User: What chemical problem does this site on the DUF3240 domain-containing protein from Stenotrophomonas pictorum pose for a nanobody?

Model: It is mostly helix and loop, with small nonpolar side chains among charged and polar ones. A binder has to cover the nonpolar surface without stranding polar groups. All structures and binding effects discussed here are computed, not measured.

User: These are the sequences, each numbered sequentially rather than by an antibody scheme.

Target: MMPRVRLCLTFPRSLEATISDVLIAAPGLPGFTLISVEGHGGDFVNASTAERVRGRMDQRVLWMLVDQEKHQQVLALLRATVVSNLVHWWLEPVLDGGQLA

Starting nanobody: QVQLQESGGGLVQAGGSLRLSCAASGSTVNFPLEGWYRQAPGKQRELVAVIGDTGPNYADSVKGRFTISRDNAKNTVYLQMDSLRPEDTAVYYCNAMVLPGGPSHYWGQGTQVTVSS

Predicted structure:
């Protein structure tokens, strides 16, 4: 039995449609949560003009609760579609979880 | 109405090789993502290999043994399976993903691969 993890991704707004479309279309994946966030404290080398004017980055956080080995399938799909050093990922352990009913 | 047709499955001894084919017909034939999934009895369907704009990617359990490729002239995706093991025994399914604006994906009917020890 593989432990469950939360797979987390961060990426700029410009990649939202591509990443979301792949994960929605992919067979056998659980749903995901997508959050709009502001990035602070980094450099703006890859920032849009609007981001440079506001001094903050339009970022997205996406997470998915999966069995640990399943996260590799998600990464394989994304790596086949997106070549970008702007996508960061990590795993967080999940101690317990379930449907309330 | 896209149709996917798998072929090439069968019975093989451990250490042997098989080549699966998936021919697509029936519409615009360039899919952004195509791949192979497998399902063993009592297990969930899992990704084996996928090929897209940035090239192929593989499940860890098959890296170095399986190779996915695409022949656009034939509208066919292949899975070369070498060094087969009994744990590779499963029904293998071809999948083509549509992004966006239509059905999310198409499946073939599946082809049985059985690896005897």
């Amino acid at each position: 039995m593989m432990p469950r993890v939360r797979l987390c991704l961060t990426f700029p707004r410009s990649l939202e449609a591509t990443i979301s479309d792949v994960l929605i279309a992919a067979p056998g994946l659980p749903g995901f949560t997508l959050i709009s966030v502001e990035g602070h404290g980094g450099d703006f080398v890859n920032a849009s003009t609007a981001e440079r004017v506001r001094g903050r980055m339009d970022q997205r956080v996406l997470w998915m609760l999966v069995d640990q080995e399943k996260h590799q399938q998600v990464l394989a799909l994304l790596r086949a579609t997106v070549v970008s050093n702007l996508v960061h990922w990590w795993l967080e352990p999940v101690l317990d979880g379930g449907q309330l009913a | 109405q896209v149709q996917l047709q798998e072929s090439g499955g069968g019975l093989v001894q451990a250490g042997g090789s098989l080549r699966l084919s998936c021919a697509a017909s029936g519409s615009t034939v360039n899919f952004p993502l195509e791949g192979w999934y497998r399902q063993a009895p009592g297990k969930q369907r899992e990704l084996v290999a996928v090929i897209g704009d940035t090239g192929p990617n593989y499940a860890d359990s098959v890296k170095g043994r399986f190779t996915i490729s695409r022949d656009n002239a034939k509208n066919t995706v292949y899975l070369q399976m070498d060094s087969l093991r009994p744990e590779d025994t499963a029904v293998y399914y071809c999948n083509a993903m549509v992004l966006p604006g239509g059905p999310s994906h198409y499946w073939g009917q599946g082809t049985q691969v059985t690896v005897s020890s």

Each candidate modifies the parent sequence, the best design so far. What does V50D/G55A do?

Model: In the binder's CDR2, V50 rests against target L77 and A80, while G55 grazes A80. The candidate is inferior by the score, with no reliable pose. Burying a charge against nonpolar residues may be costly, though alanine could contribute too.

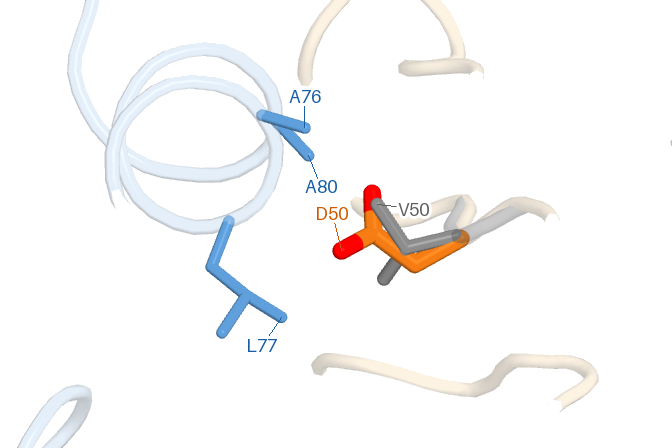
V50D overlaid on the parent's pose near target A76, L77 and A80, with the old side chain gray, the new orange and the target blue. The close-ups each come from a single predicted structure, whose polar contacts are dashed; some don't hold up in repeat predictions, and the text doesn't count them.

User: What about T54R/N57D?

Model: Binder T54 hydrogen-bonds to the target backbone at R79, A80 and T81 and packs along A80 to V83; binder N57 lies against A76 and R79. Predicted binding is weaker, and the placement is uncertain. Arginine may be unable to reproduce threonine's close fit, but neither substitution is isolated.

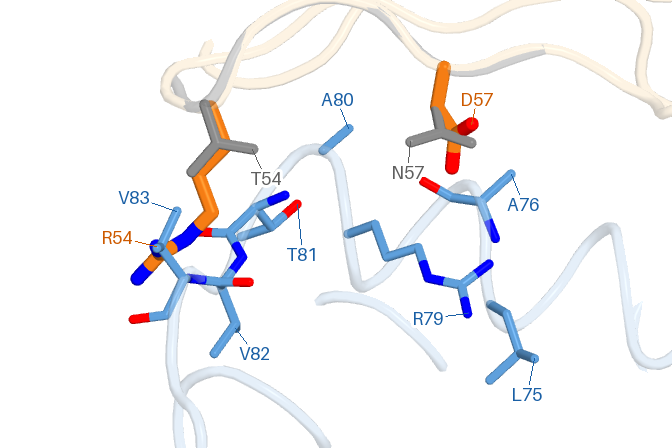
T54R/N57D overlaid on the parent's pose near target A76 and R79 to V83.

User: And V50Y/N57T?

Model: These binder positions cover target L77 and A80, and A76 and R79, respectively. The pair is inferior by the score and yields no dependable pose. Tyrosine may be too bulky against this helix.

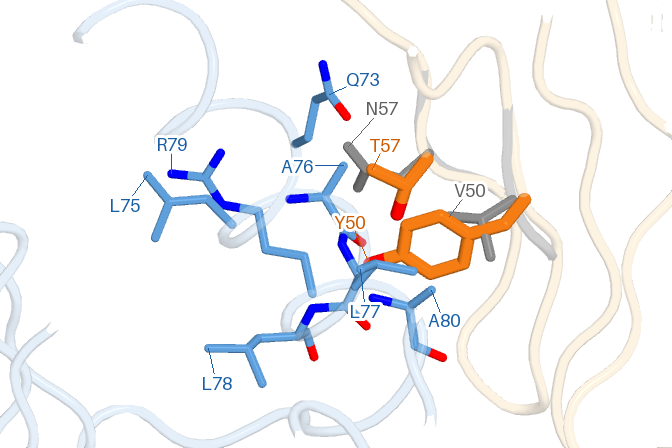
V50Y/N57T overlaid on the parent's pose near target A76, L77, R79 and A80.

User: In CDR3, how does N95L/M97Y fare?

Model: Binder N95 brushes target P27, and M97 packs against A25 and A26. This candidate is predicted to bind more weakly, without a settled pose. A rigid ring might fit less well than flexible methionine.

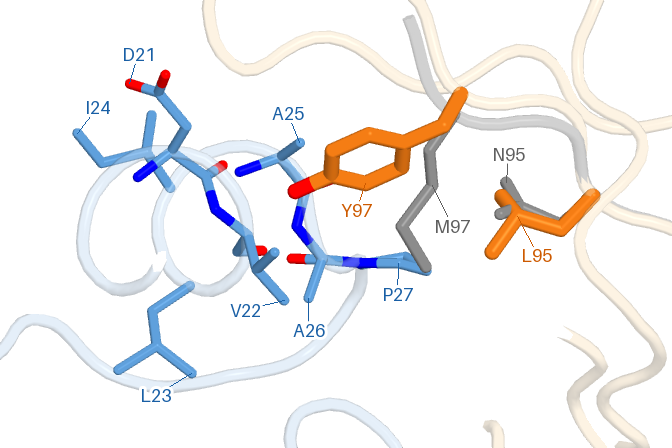
N95L/M97Y overlaid on the parent's pose near target A25, A26 and P27.

User: What does G55I do alone?

Model: Binder G55 only skims target A80. Isoleucine is inferior by the score and leaves the pose uncertain. The loop may need glycine's backbone freedom.

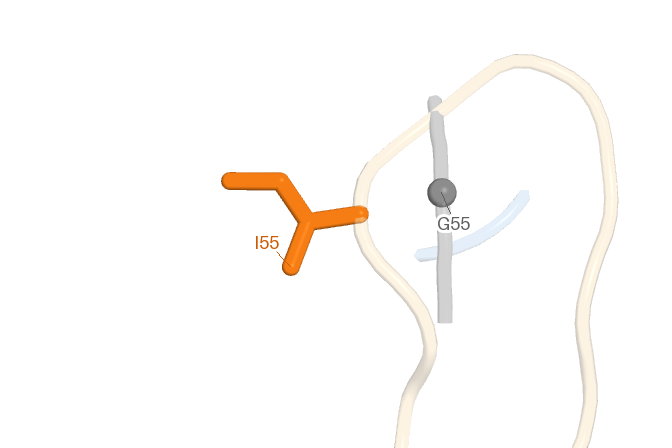
G55I overlaid on the parent's pose, with no target residue close enough to show.

User: And G52P/T54R?

Model: Binder G52 lightly touches target A80, and T54 holds the backbone around it. Weaker binding is predicted, with no trustworthy pose. Proline could distort CDR2, although T54R also belongs to an earlier unfavorable pair.

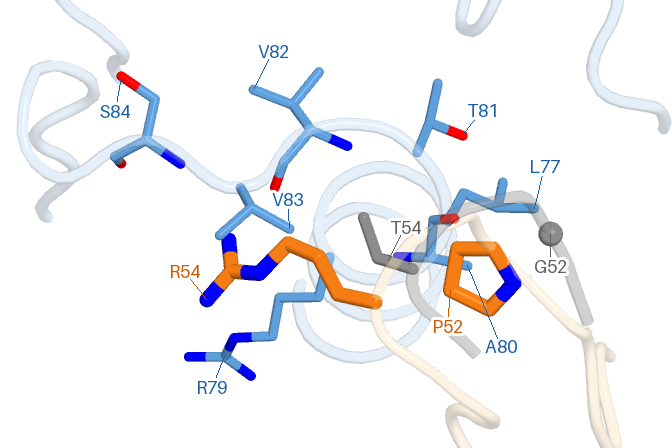
G52P/T54R overlaid on the parent's pose near target R79 to V83.

User: What happens with P100G?

Model: P100, in the binder's CDR3, grazes target D21. The candidate is superior by the score and becomes the parent sequence. Glycine keeps the same marginal contact, so contacts do not explain the gain; the loop may simply relax.

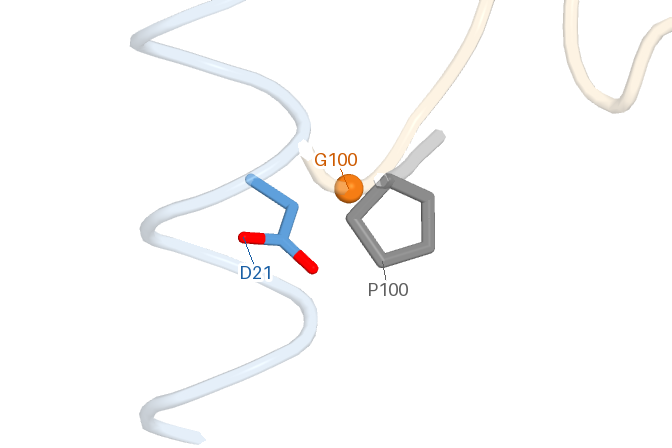
P100G beside target D21.

User: How about N95D?

Model: Binder N95 sits at the edge of target P27. Aspartate is predicted to bind far more weakly, with no reliable pose. Since the shape hardly changes, the likely problem is a charge beside a nonpolar ring.

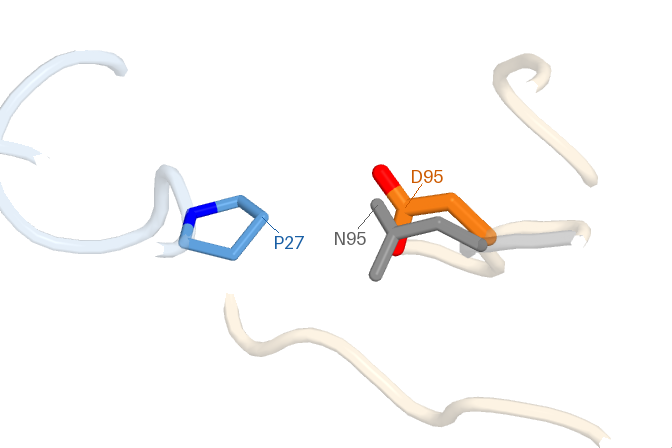
N95D overlaid on the parent's pose beside target P27.

User: And D53S/T54Q?

Model: Both binder residues make backbone-to-backbone hydrogen bonds with target A80. T54 also bonds to the R79 and A80 backbone through its side chain and packs along A80 to V83. The pair is predicted to bind more tightly and is carried forward. Both backbone-to-backbone bonds survive, and S53 adds a bond to the T81 backbone, while Q54 gives up the side-chain bonds and V83. The new bond or the removal of charge may outweigh those losses.

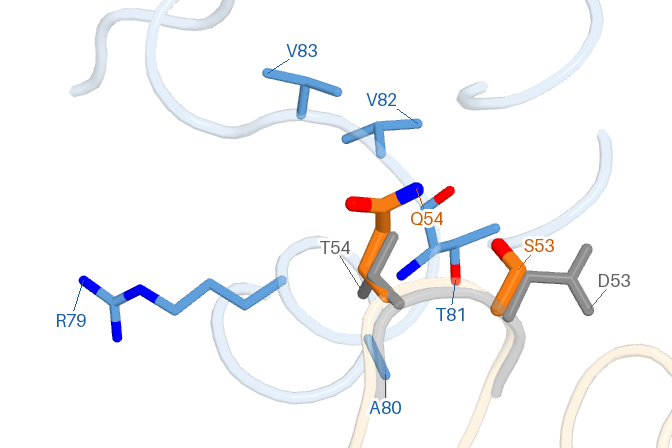
D53S/T54Q beside target R79 to V83.

User: What does N57D/M97L do?

Model: Binder N57 contacts target A76 and R79, and M97 covers A25 and A26. By the score this is far inferior, and no clear pose emerges. Branched leucine may fit poorly, or aspartate may be unwelcome despite the nearby R79.

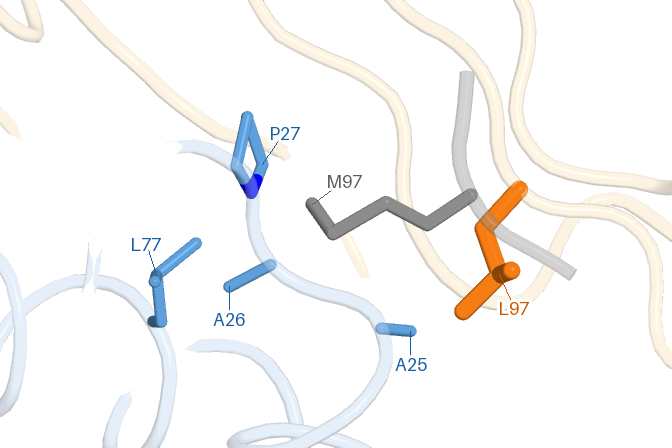
M97L overlaid on the parent's pose near target A25, A26, P27 and L77.

User: What about S53K/G102A?

Model: Binder S53 bonds to the backbone of target A80 and T81, and G102 in CDR3 brushes I24. This candidate is superior by the score, making it the new parent sequence. K53 keeps only the A80 bond, A102 has no steady contact, and the backbone of framework L47 regains a bond to target Q73. The T81 bond thus seems dispensable, but neither substitution can be credited alone.

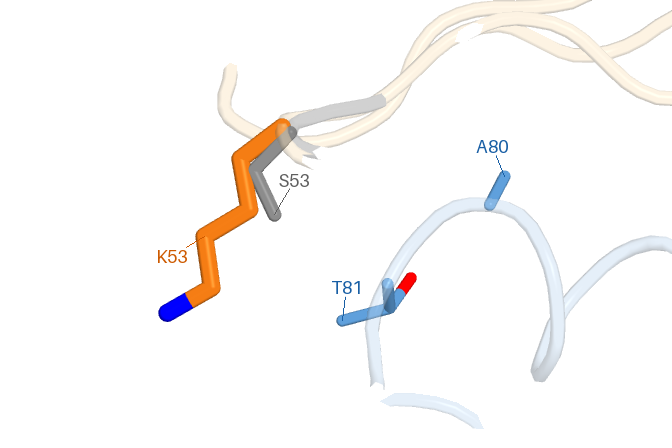
S53K beside target A80 and T81.

User: And K53D/H105S?

Model: Binder K53 bonds to target A80 through its backbone; H105 bonds to the A25 backbone and packs against P27. Predicted binding is much weaker, with no dependable pose. The starting design accommodates D53, so suspicion falls more on losing histidine.

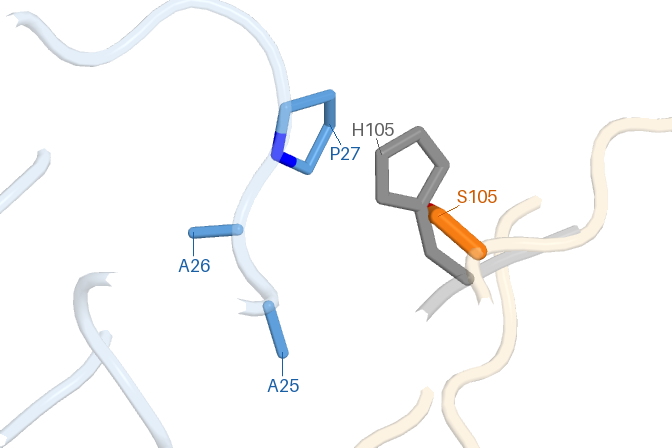
H105S overlaid on the parent's pose near target A25, A26 and P27.

User: How does G55S fare?

Model: Binder G55 has just its faint contact with target A80. Serine is inferior by the score. It only grazes R79 and A80, and with even this small side chain disfavored, loop geometry is a plausible cause.

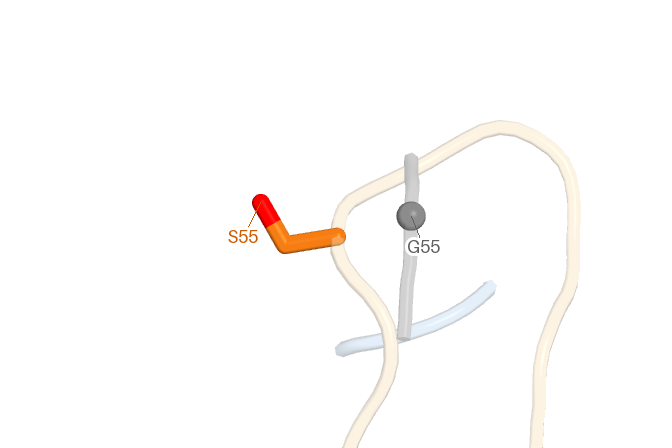
G55S, with no target residue close enough to show.

User: What about N95L/S104V?

Model: Binder N95 now packs against target P27, and S104 against A25. The score is essentially unchanged, so the parent sequence stays. L95 keeps P27, while V104 loosens from A25. Binder Y37 gains a bond and packing with Q73, and L47 reaches A76, but the L47 bond to Q73 and M97 packing on L77 disappear. These changes may cancel. Leucine appears tolerable at 95, pointing to M97Y in the earlier pair.

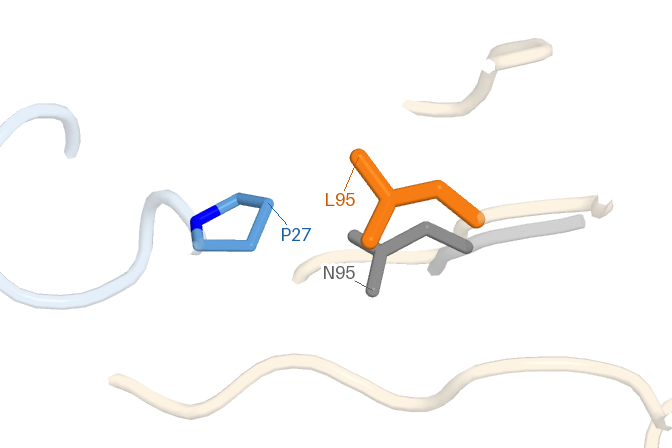
N95L beside target P27.

User: And N57Y/H105G?

Model: Binder N57 lies on target A76 and R79, while H105 holds A25 and P27. The candidate is predicted to bind far more weakly. Y57 retains both neighbors, but G105 merely brushes A25. Binder L47 also loses its Q73 bond and L77 packing, and V50 loses A80. Removing histidine may loosen the whole interface, though tyrosine could share the blame.

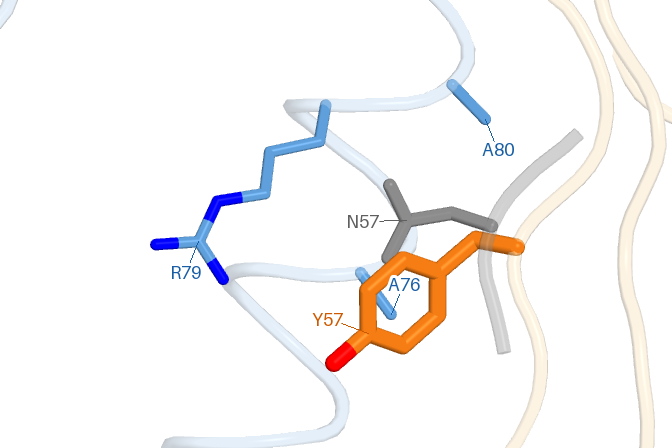
N57Y beside target A76, R79 and A80.

User: What does G52R do?

Model: Binder G52 sits close to target A80 with little contact. Arginine is far inferior by the score and gives no reliable pose. There is probably too little room against the helix.

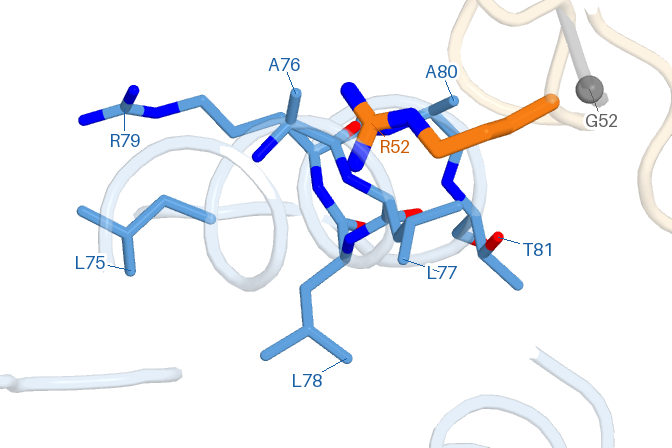
G52R overlaid on the parent's pose near target L75 to T81.

User: And L33K/L99V?

Model: Binder L33, in CDR1, packs against target V22, and L99 against D21 and V22. Much weaker binding is predicted, with the placement unresolved. Lysine brings charge to a nonpolar contact and valine shortens the reach, so either could uncover V22.

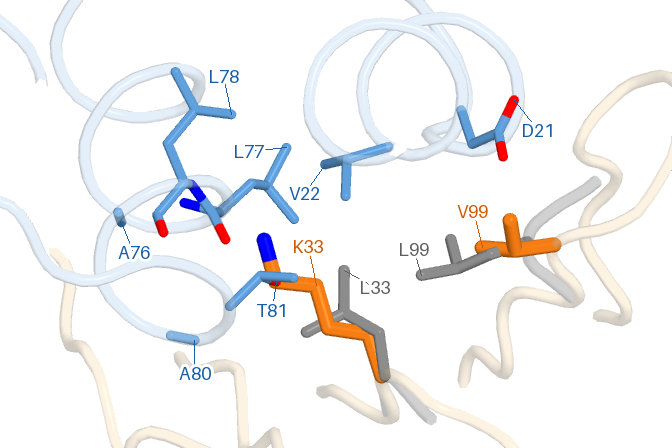
L33K/L99V overlaid on the parent's pose near target D21, V22 and L77.

User: Which design comes out best overall?

Model: The one carrying D53K/T54Q/P100G/G102A is far superior to the start by the score, with a confidently predicted interface.

Its sequence is: QVQLQESGGGLVQAGGSLRLSCAASGSTVNFPLEGWYRQAPGKQRELVAVIGKQGPNYADSVKGRFTISRDNAKNTVYLQMDSLRPEDTAVYYCNAMVLGGAPSHYWGQGTQVTVSS

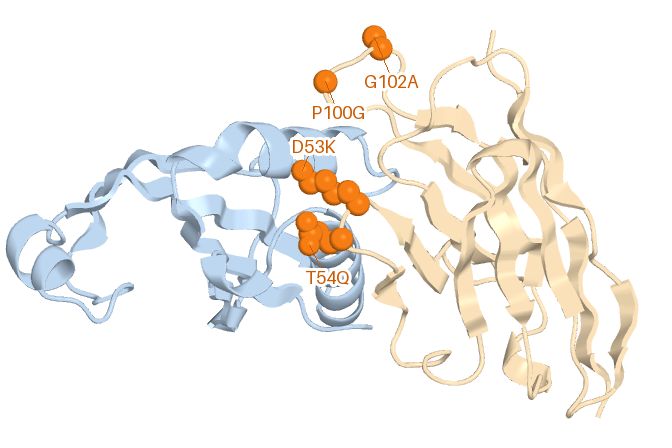
The final complex, with the target pale blue, the binder pale orange and side chains that differ from the start as orange spheres.

User: What does this target want from a binder?

Model: The predictions favor nonpolar cover from binder L33 and L99 over target V22, M97 over A25 and A26, and L47 and V50 along the helix bearing L77. Target P27 is enclosed by binder Y37, W107, an uncharged residue at 95 and H105, which also bonds to the A25 backbone. The backbone at binder 53 and 54 bonds to target A80, with lysine and glutamine in the best design. Binder N57 covers A76 and R79, and L47 and D60 bond to Q73 and Q72.

They also favor glycine at binder 52, 55 and 100, and argue against aspartate at 95. Less certainly, because the evidence comes from paired substitutions, they disfavor charge at 33, charge or bulk at 50, arginine at 54, shortening L99, and replacing N57, M97 or H105.